The target is a DUF4429 domain-containing protein from Corynebacterium, and the sequence used here may cover just one domain of it. Its binding site spans a largely hydrophobic helical patch, a stretch of strands rich in charged and polar side chains, and the neighbouring loops.

Target sequence: MTDPQNATQNETVTFNTNLTLAEIENRLSGLENFDVKEKSEGELVVNVGNALKYRFLGVYLTQDFQAPITIDASDNGDGTVTVELHRRGQAGTVISTSKNDQFFATSFQELQTALSG

The starting design, a 66-residue minibinder: SIILMKKKLKKFVQKQIKIITAARKALAAKVRANPGDKDKKYKVWFLDDLIKDLYEILAALTYLLN

In silico complex, binder last:
């Protein structure tokens, strides 16, 4: 079980929600570069965020863009949905900075809040 | 001059496309070898998005230079 406060350096955050996959999709649909990658009866995979700004502007010049994140939502069959948030934006670097980690942690917290029922 | 700066930017974008395409190819090969690695799969999608955006920028620069 992953606590958002403990996800500062993590590539992935996981949580449960009582929202349906359709409600999750609807709440994500207004985010920058919203793109449904996989959609089935029991799973929804959505990409959000700005790869260009992250790669070339990064967190050093501005944080006024959606972090590039994949949302992987799986219906558990019991009225709950498991949501996994995955960073997409660490292309080719082996060094993570605290500013990058804080940027994604903030974005993960915002997404978890938006997707909590 | 503005024209020289646009030509330099076009060459820079072309270079980035080549570098990132090669990185995407190598990472995609790792995903094919281990399809359960979601983090690498989603990083390939990040590189795909970046390459798409760079081609759009390249097209705009090419139009503006003609």
């Amino acid at each position: 079980m992953t606590d958002p406060q403990n996800a500062t350096q993590n590539e992935t955050v996981t949580f449960n929600t009582n929202l349906t996959l359709a409600e999750i999709e609807n709440r994500l649909s207004g985010l920058e570069n919203f793109d449904v990658k996989e959609k089935s009866e029991g799973e929804l995979v959505v990409n959000v965020g700005n790869a260009l700004k992250y790669r070339f502007l990064g967190v050093y010049l501005t944080q006024d863009f959606q972090a590039p994140i994949t949302i992987d939502a799986s219906d558990n069959g019991d009225g709950t949905v498991t949501v996994e948030l995955h960073r997409r934006g660490q292309a080719g670097t082996v060094i993570s900075t605290s500013k990058n980690d804080q940027f994604f942690a903030t974005s993960f917290q915002e997404l978890q809040t938006a997707l909590s029922g | 001059s503005i024209i020289l700066m646009k030509k330099k930017l076009k060459k820079f974008v072309q270079k980035q496309i080549k570098i990132i395409t090669a990185a995407r190819k190598a990472l995609a090969a790792k995903v094919r070898a281990n399809p359960g690695d979601k983090d690498k799969k989603y990083k390939v999608w990040f590189l795909d998005d970046l390459i798409k955006d760079l081609y759009e920028i390249l097209a705009a620069l090419t139009y503006l230079l003609n």

At the start, the binder met the target mostly through its second helix. Binder residues Y42 and W45 lay against the strands, F46 sat between the helical patch and the loops, and L50, L54 and I57 covered the patch around target L52 and F56. Nothing was tested in a lab, so every structure and every change in binding described here is a model's prediction.

## Round 1: D53Q

D53Q outperformed the starting design in silico. The aspartate on the binder's second helix had simply rested against target L52. Glutamine kept that contact and added hydrogen bonds to target N50 and the backbone of A51 and L52. Either those bonds or the removal of a negative charge beside a hydrophobic patch could explain the gain. This variant became the running best.

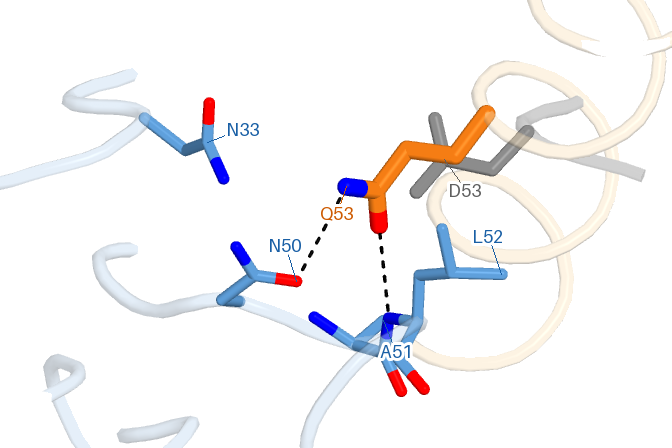
D53Q, with the old side chain in gray, the new one in orange, and target N33, N50, A51 and L52 in blue. In every panel, a dashed line is a polar contact in that particular model; the description keeps to bonds found in a majority of the models.

## Round 2: L50S

With L50S, the modelled interaction got much weaker. The leucine had nestled among target A51, L52, R55 and F56, and with serine there the binder could not be placed reliably. A small polar group is probably poor cover for this greasy surface. Leucine stayed.

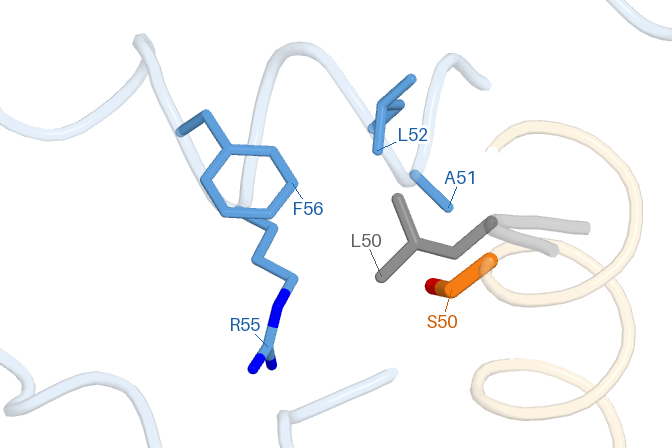
L50S beside target A51, L52, R55 and F56.

## Round 3: Y42R

Y42R came out about level with the running best. Tyrosine had lain against target T70, H86 and R88 while hydrogen bonding to D72. Arginine still touched T70 and H86 and bonded to H86 instead, while binder K38 lost its salt bridge to target D72. One large, flat-ended side chain apparently stood in for another, but the swap was not kept.

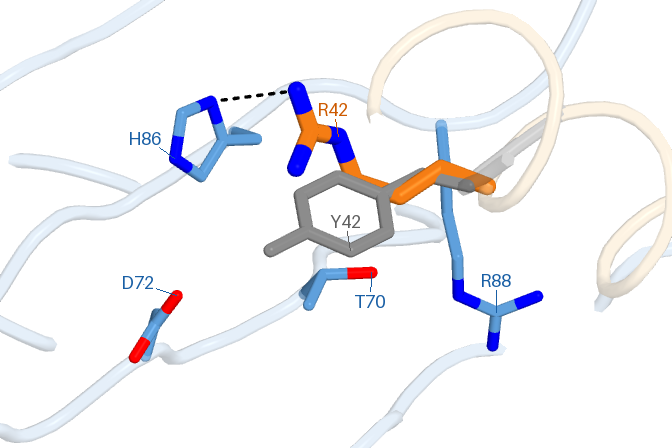
Y42R with target T70, D72, H86 and R88.

## Round 4: K43N

K43N came out ahead in the prediction. In the running best, this second-helix lysine only grazed target E11. Asparagine settled against R88 and A91 in a target loop and hydrogen bonded to the backbone of G89 and Q90. A short amide suits exposed backbone, which may have outweighed the loss of binder Q53's bond to target A51. K43N was carried forward with D53Q.

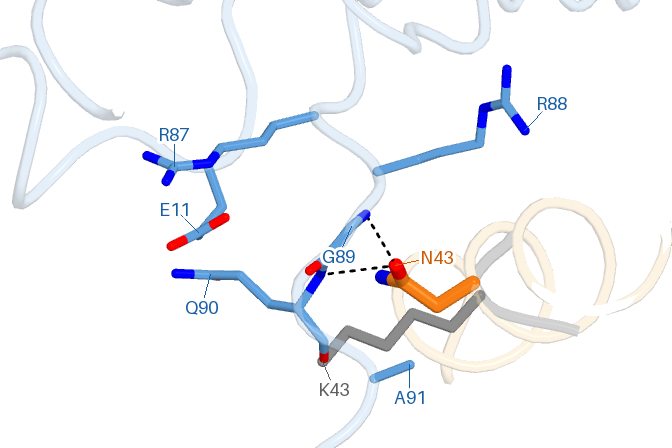
K43N with target E11 and the stretch from R87 to A91.

## Round 5: F46M

F46M underperformed by a wide margin in silico. The phenylalanine had fitted between target A51 and Y54 on the helical side and P68, R88 and G89 in the loops. The methionine variant gave no trustworthy bound structure, so it is only an inference that this pocket needs a broad, rigid ring. F46 was retained.

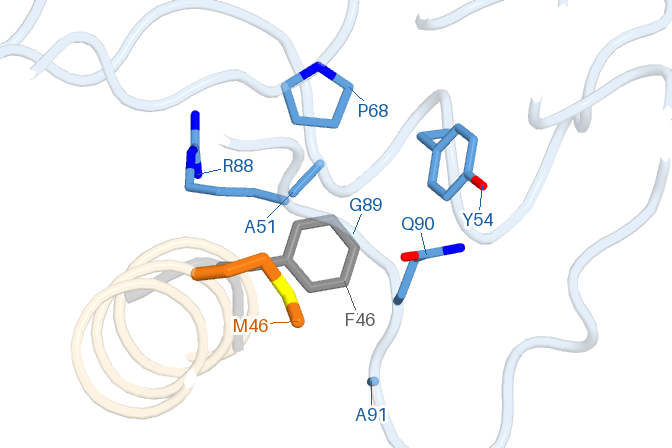
F46M among target A51, Y54, P68, R88 and G89.

## Round 6: Y42Q

The prediction put Y42Q far behind the running best. Tyrosine had been covering target V45, T70, H86 and R88 and bonding to D72, whereas the glutamine variant's placement was uncertain. Since arginine had been tolerated, glutamine may simply offer too little reach or surface for these strands. The swap was dropped.

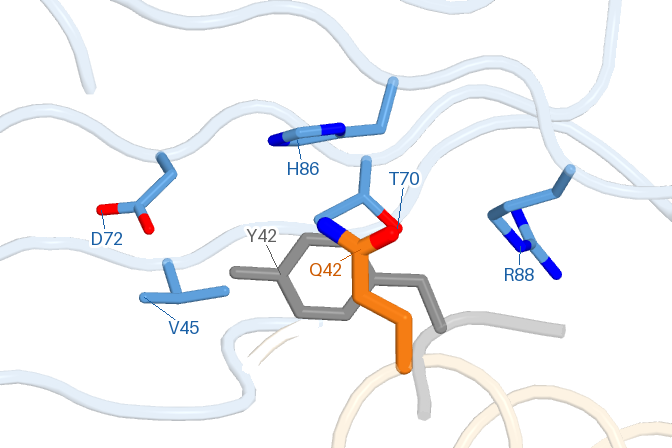
Y42Q with target V45, T70, D72, H86 and R88.

## Round 7: L54G

The modelled interaction got weaker with L54G. Leucine had leaned on target L52 and F56, but glycine hardly reached F56. The binder shifted, gaining contacts through its first helix while its K38 and K41 lost their salt bridges to the target's strands. Lost hydrophobic cover and glycine's tendency to loosen helices could both have contributed, and the running best stood.

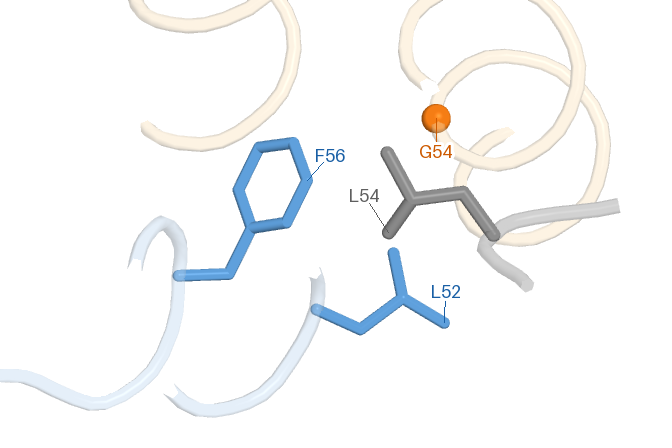
L54G next to target L52 and F56.

## Round 8: A23E

A23E outperformed the running best in silico. This alanine on the binder's first helix had made no lasting contact with the target. Glutamate reached target R55 and formed a salt bridge, and binder I20 also came to rest on that arginine. Pairing a charge at the edge of the hydrophobic patch is the likely benefit. A23E joined D53Q and K43N.

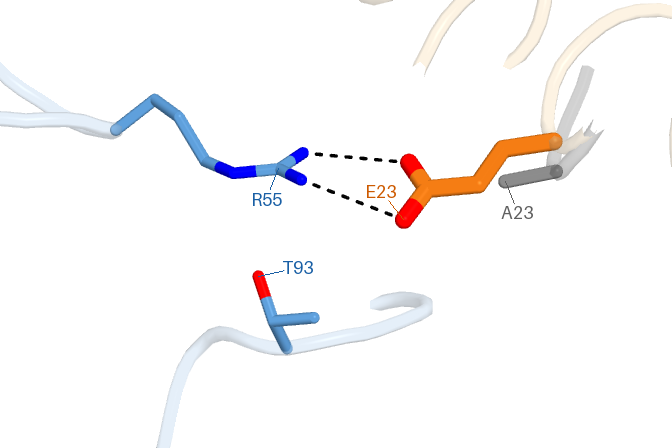
A23E with target R55 and T93.

## Round 9: Y42Q

Tried on the design that now carried A23E, Y42Q again came out far behind in the prediction. This time glutamine could be seen touching target T70, H86 and R88, without tyrosine's hydrogen bond to D72. Binder D39, W45 and L54 lost contacts too. Arginine had given up the D72 bond at no clear cost, so size and shape seem a better explanation than that bond alone. Tyrosine stayed.

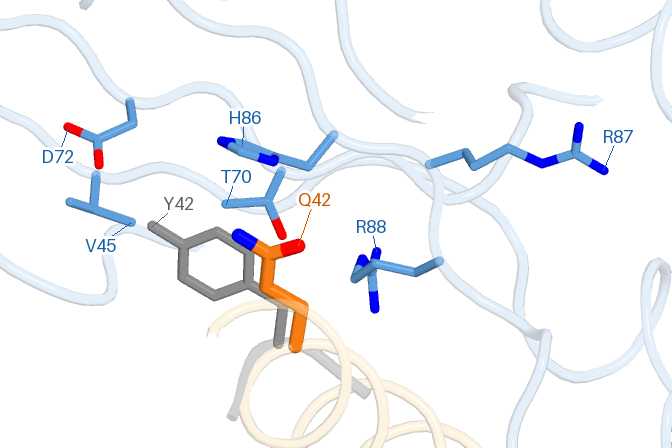
Y42Q near target V45, T70, D72, H86, R87 and R88.

## Round 10: W45A

W45A made the modelled interaction far weaker. Tryptophan had spread across K37, E38 and V45 on the target's strands, and no dependable binding arrangement emerged for alanine. A methyl group presumably cannot replace a wide ring lying over a valine and the carbon stems of charged side chains. The swap was set aside.

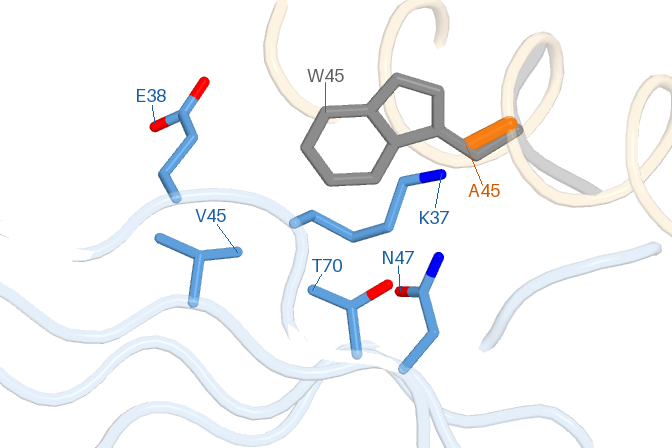
W45A, laid onto the earlier design's pose, with target K37, E38, V45, N47 and T70.

## Round 11: Q53N

Q53N left the modelled interaction essentially unchanged. Asparagine still touched target L52 but lacked glutamine's hydrogen bond to its backbone. That suggests the advantage over the original aspartate owed more to shedding the charge than to any particular bond. The running best kept glutamine.

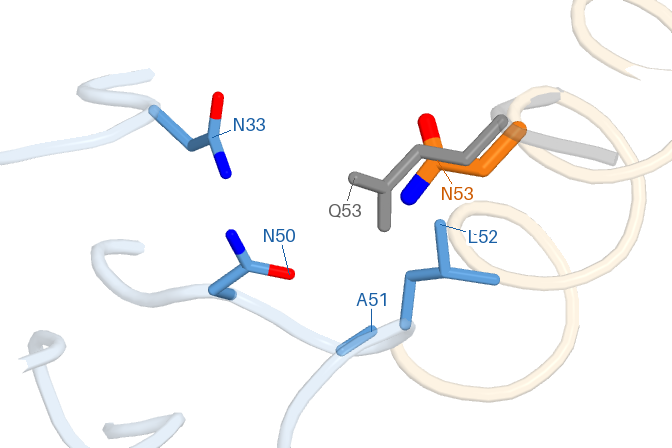
Q53N beside target N33, N50, A51 and L52.

## Round 12: I20S

The prediction placed I20S ahead of the running best. The first-helix isoleucine had pressed on target R55, which serine only brushed. Meanwhile binder F46 gained contact with R55, binder Q53 regained its hydrogen bond to target N50, and binder F12 left target F56. A smaller side chain may have let R55 settle against the second helix, though the contacts do not establish this. I20S was carried forward.

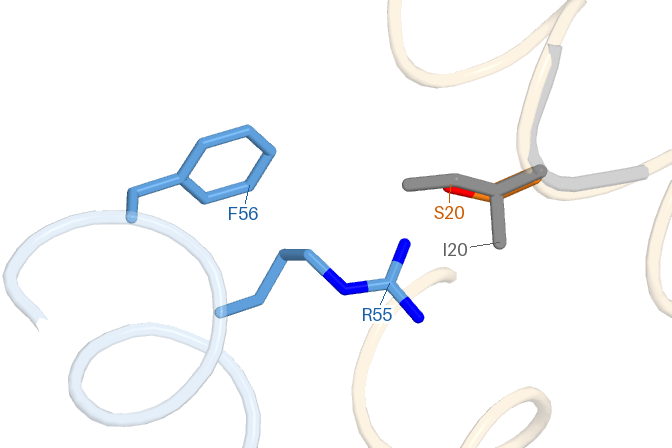
I20S with target R55 and F56.

## Round 13: L58E

L58E performed about the same as the running best in silico. Neither leucine nor glutamate made a persistent target contact from this spot farther along the second helix, which probably explains why such a sharp chemical change mattered so little. Binder F12 returned to target F56 without evident benefit. The swap was not kept.

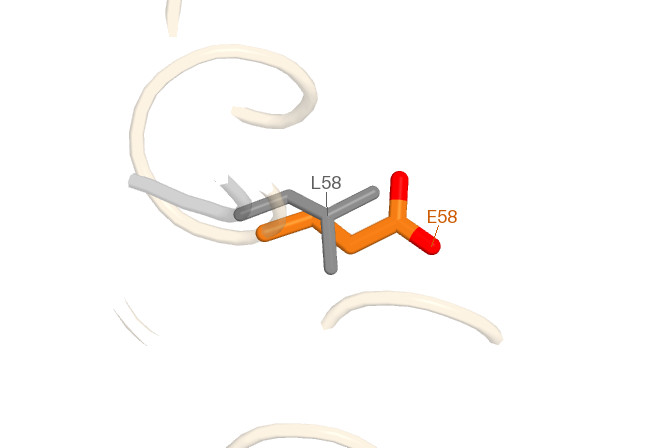
L58E, with no target residue near enough to be drawn.

## Round 14: L50R

L50R fell far behind in the prediction. Leucine had still been seated among target A51, L52, R55 and F56, and the arginine variant found no convincing fit. Crowding a long, positive side chain into a hydrophobic patch beside target R55 is likely to be costly. The running best was unchanged.

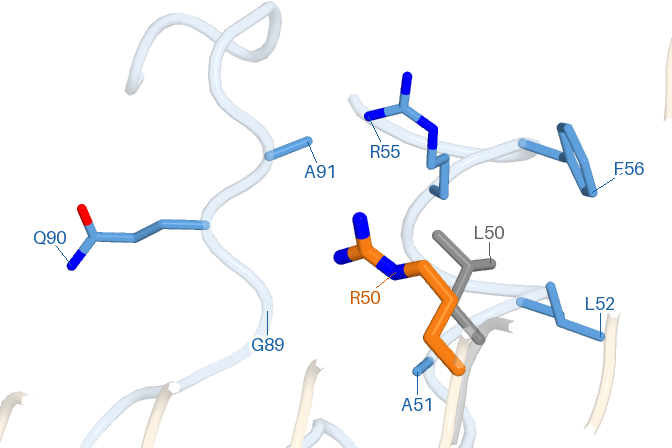
L50R with target A51, L52, R55, F56 and the loop from G89 to A91.

## Round 15: F46M

Repeated with A23E and I20S in place, F46M again underperformed heavily in silico. Methionine held on to target A51, P68 and R88 but missed Y54, R55 and G89, all of which the ring had reached. This supports the idea that a flexible hydrophobic chain fills only part of the pocket. Phenylalanine stayed.

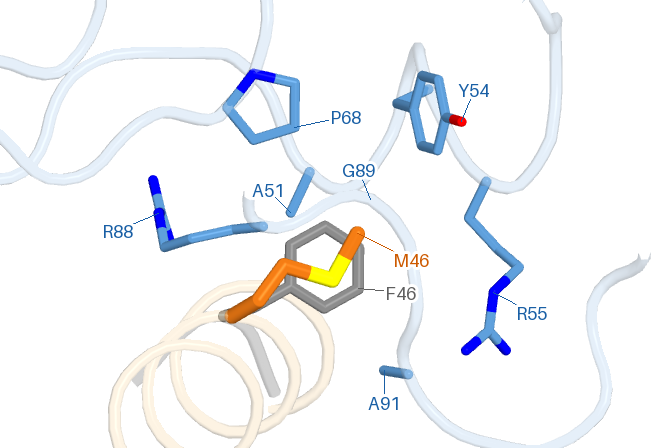
F46M among target A51, Y54, R55, P68, R88 and G89.

## Round 16: W45Y

With W45Y, the modelled interaction got weaker. Tyrosine preserved tryptophan's contacts with target K37 and V45 and added a hydrogen bond to E38. However, binder F46 lost touch with target Y54 and R55, and target R88 switched its salt bridge from binder D49 to D39. The smaller ring may have seated the helix less well, and it was not adopted.

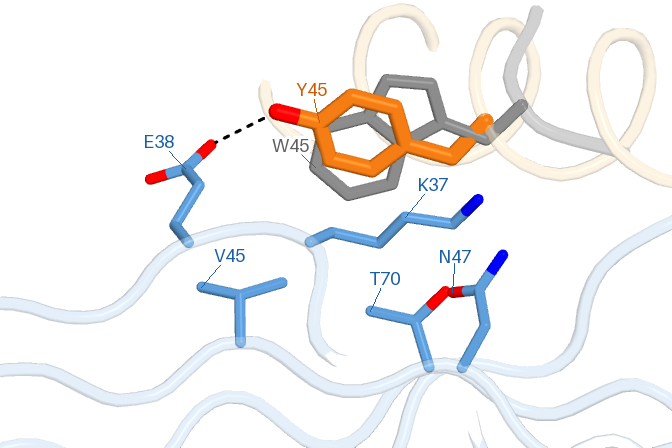
W45Y against target K37, E38, V45, N47 and T70.

## Round 17: L50D

L50D underperformed the running best by a large margin in silico. Aspartate traded leucine's hydrophobic contacts for a salt bridge with target R55. Binder E23 lost its own bridge to R55, and binder L54 came off target F56. With serine, arginine and aspartate all far behind, the common cause seems to be the loss of nonpolar packing. Leucine was retained.

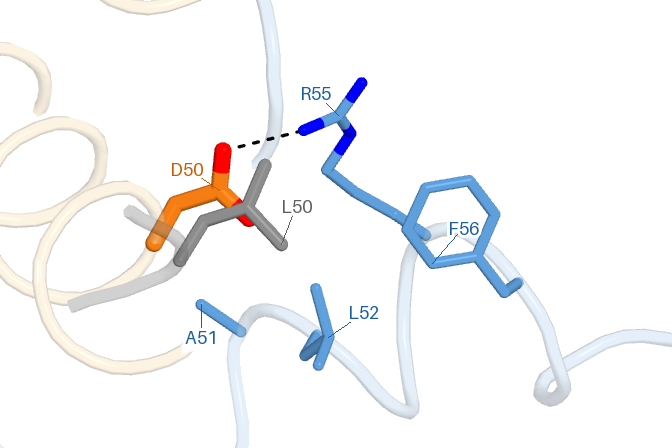
L50D beside target A51, L52, R55 and F56.

## Round 18: W45D

W45D came out behind in the prediction. Where tryptophan had covered target K37 and V45, aspartate only skimmed K37, N47 and R88, and binder K41 lost its salt bridge to target E38. A negative charge near basic residues apparently could not make up for the missing ring. The contacts do not explain why it cost less than alanine. Tryptophan stayed.

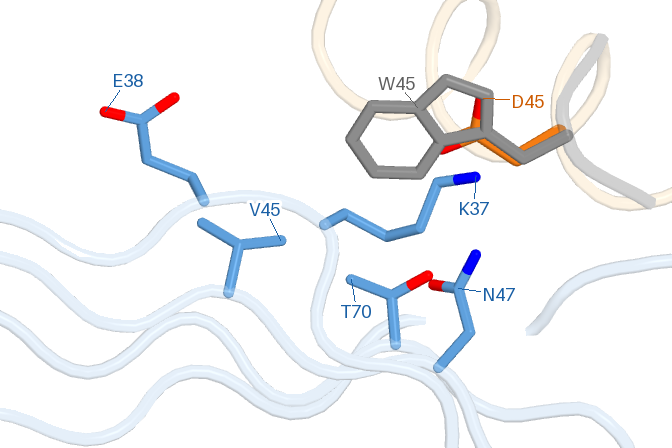
W45D with target K37, E38, V45, N47 and T70.

## The design and its lessons

The best design overall was I20S+A23E+K43N+D53Q. It came out far ahead of the start in the prediction, and its interface was modelled with confidence.

Final sequence: SIILMKKKLKKFVQKQIKISTAERKALAAKVRANPGDKDKKYNVWFLDDLIKQLYEILAALTYLLN

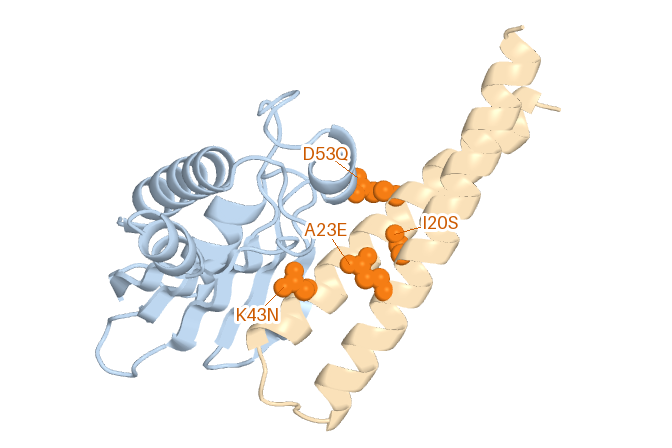
The whole final complex, with the target in pale blue, the binder in pale orange, and the side chains that differ from the start as orange spheres.

The predictions favor a binder helix that presents large side chains at positions 42, 45, 46 and 50. Tyrosine at 42, or about equally arginine, and tryptophan at 45 cover the target's strands. Phenylalanine at 46 fills the pocket between helix and loops, and leucine at 50, supported by leucine at 54, covers the patch around target L52 and F56.

Around that core, they favor neutral amides near the target's backbone, with asparagine at binder position 43 and glutamine or asparagine at 53. On the first helix, they prefer glutamate at 23 to pair with target R55, and a small serine over isoleucine at 20. They argue against polar or charged residues at 50, glycine at 54, glutamine at 42, and smaller substitutes for the rings at 45 and 46, even when a substitute offers a new hydrogen bond or salt bridge.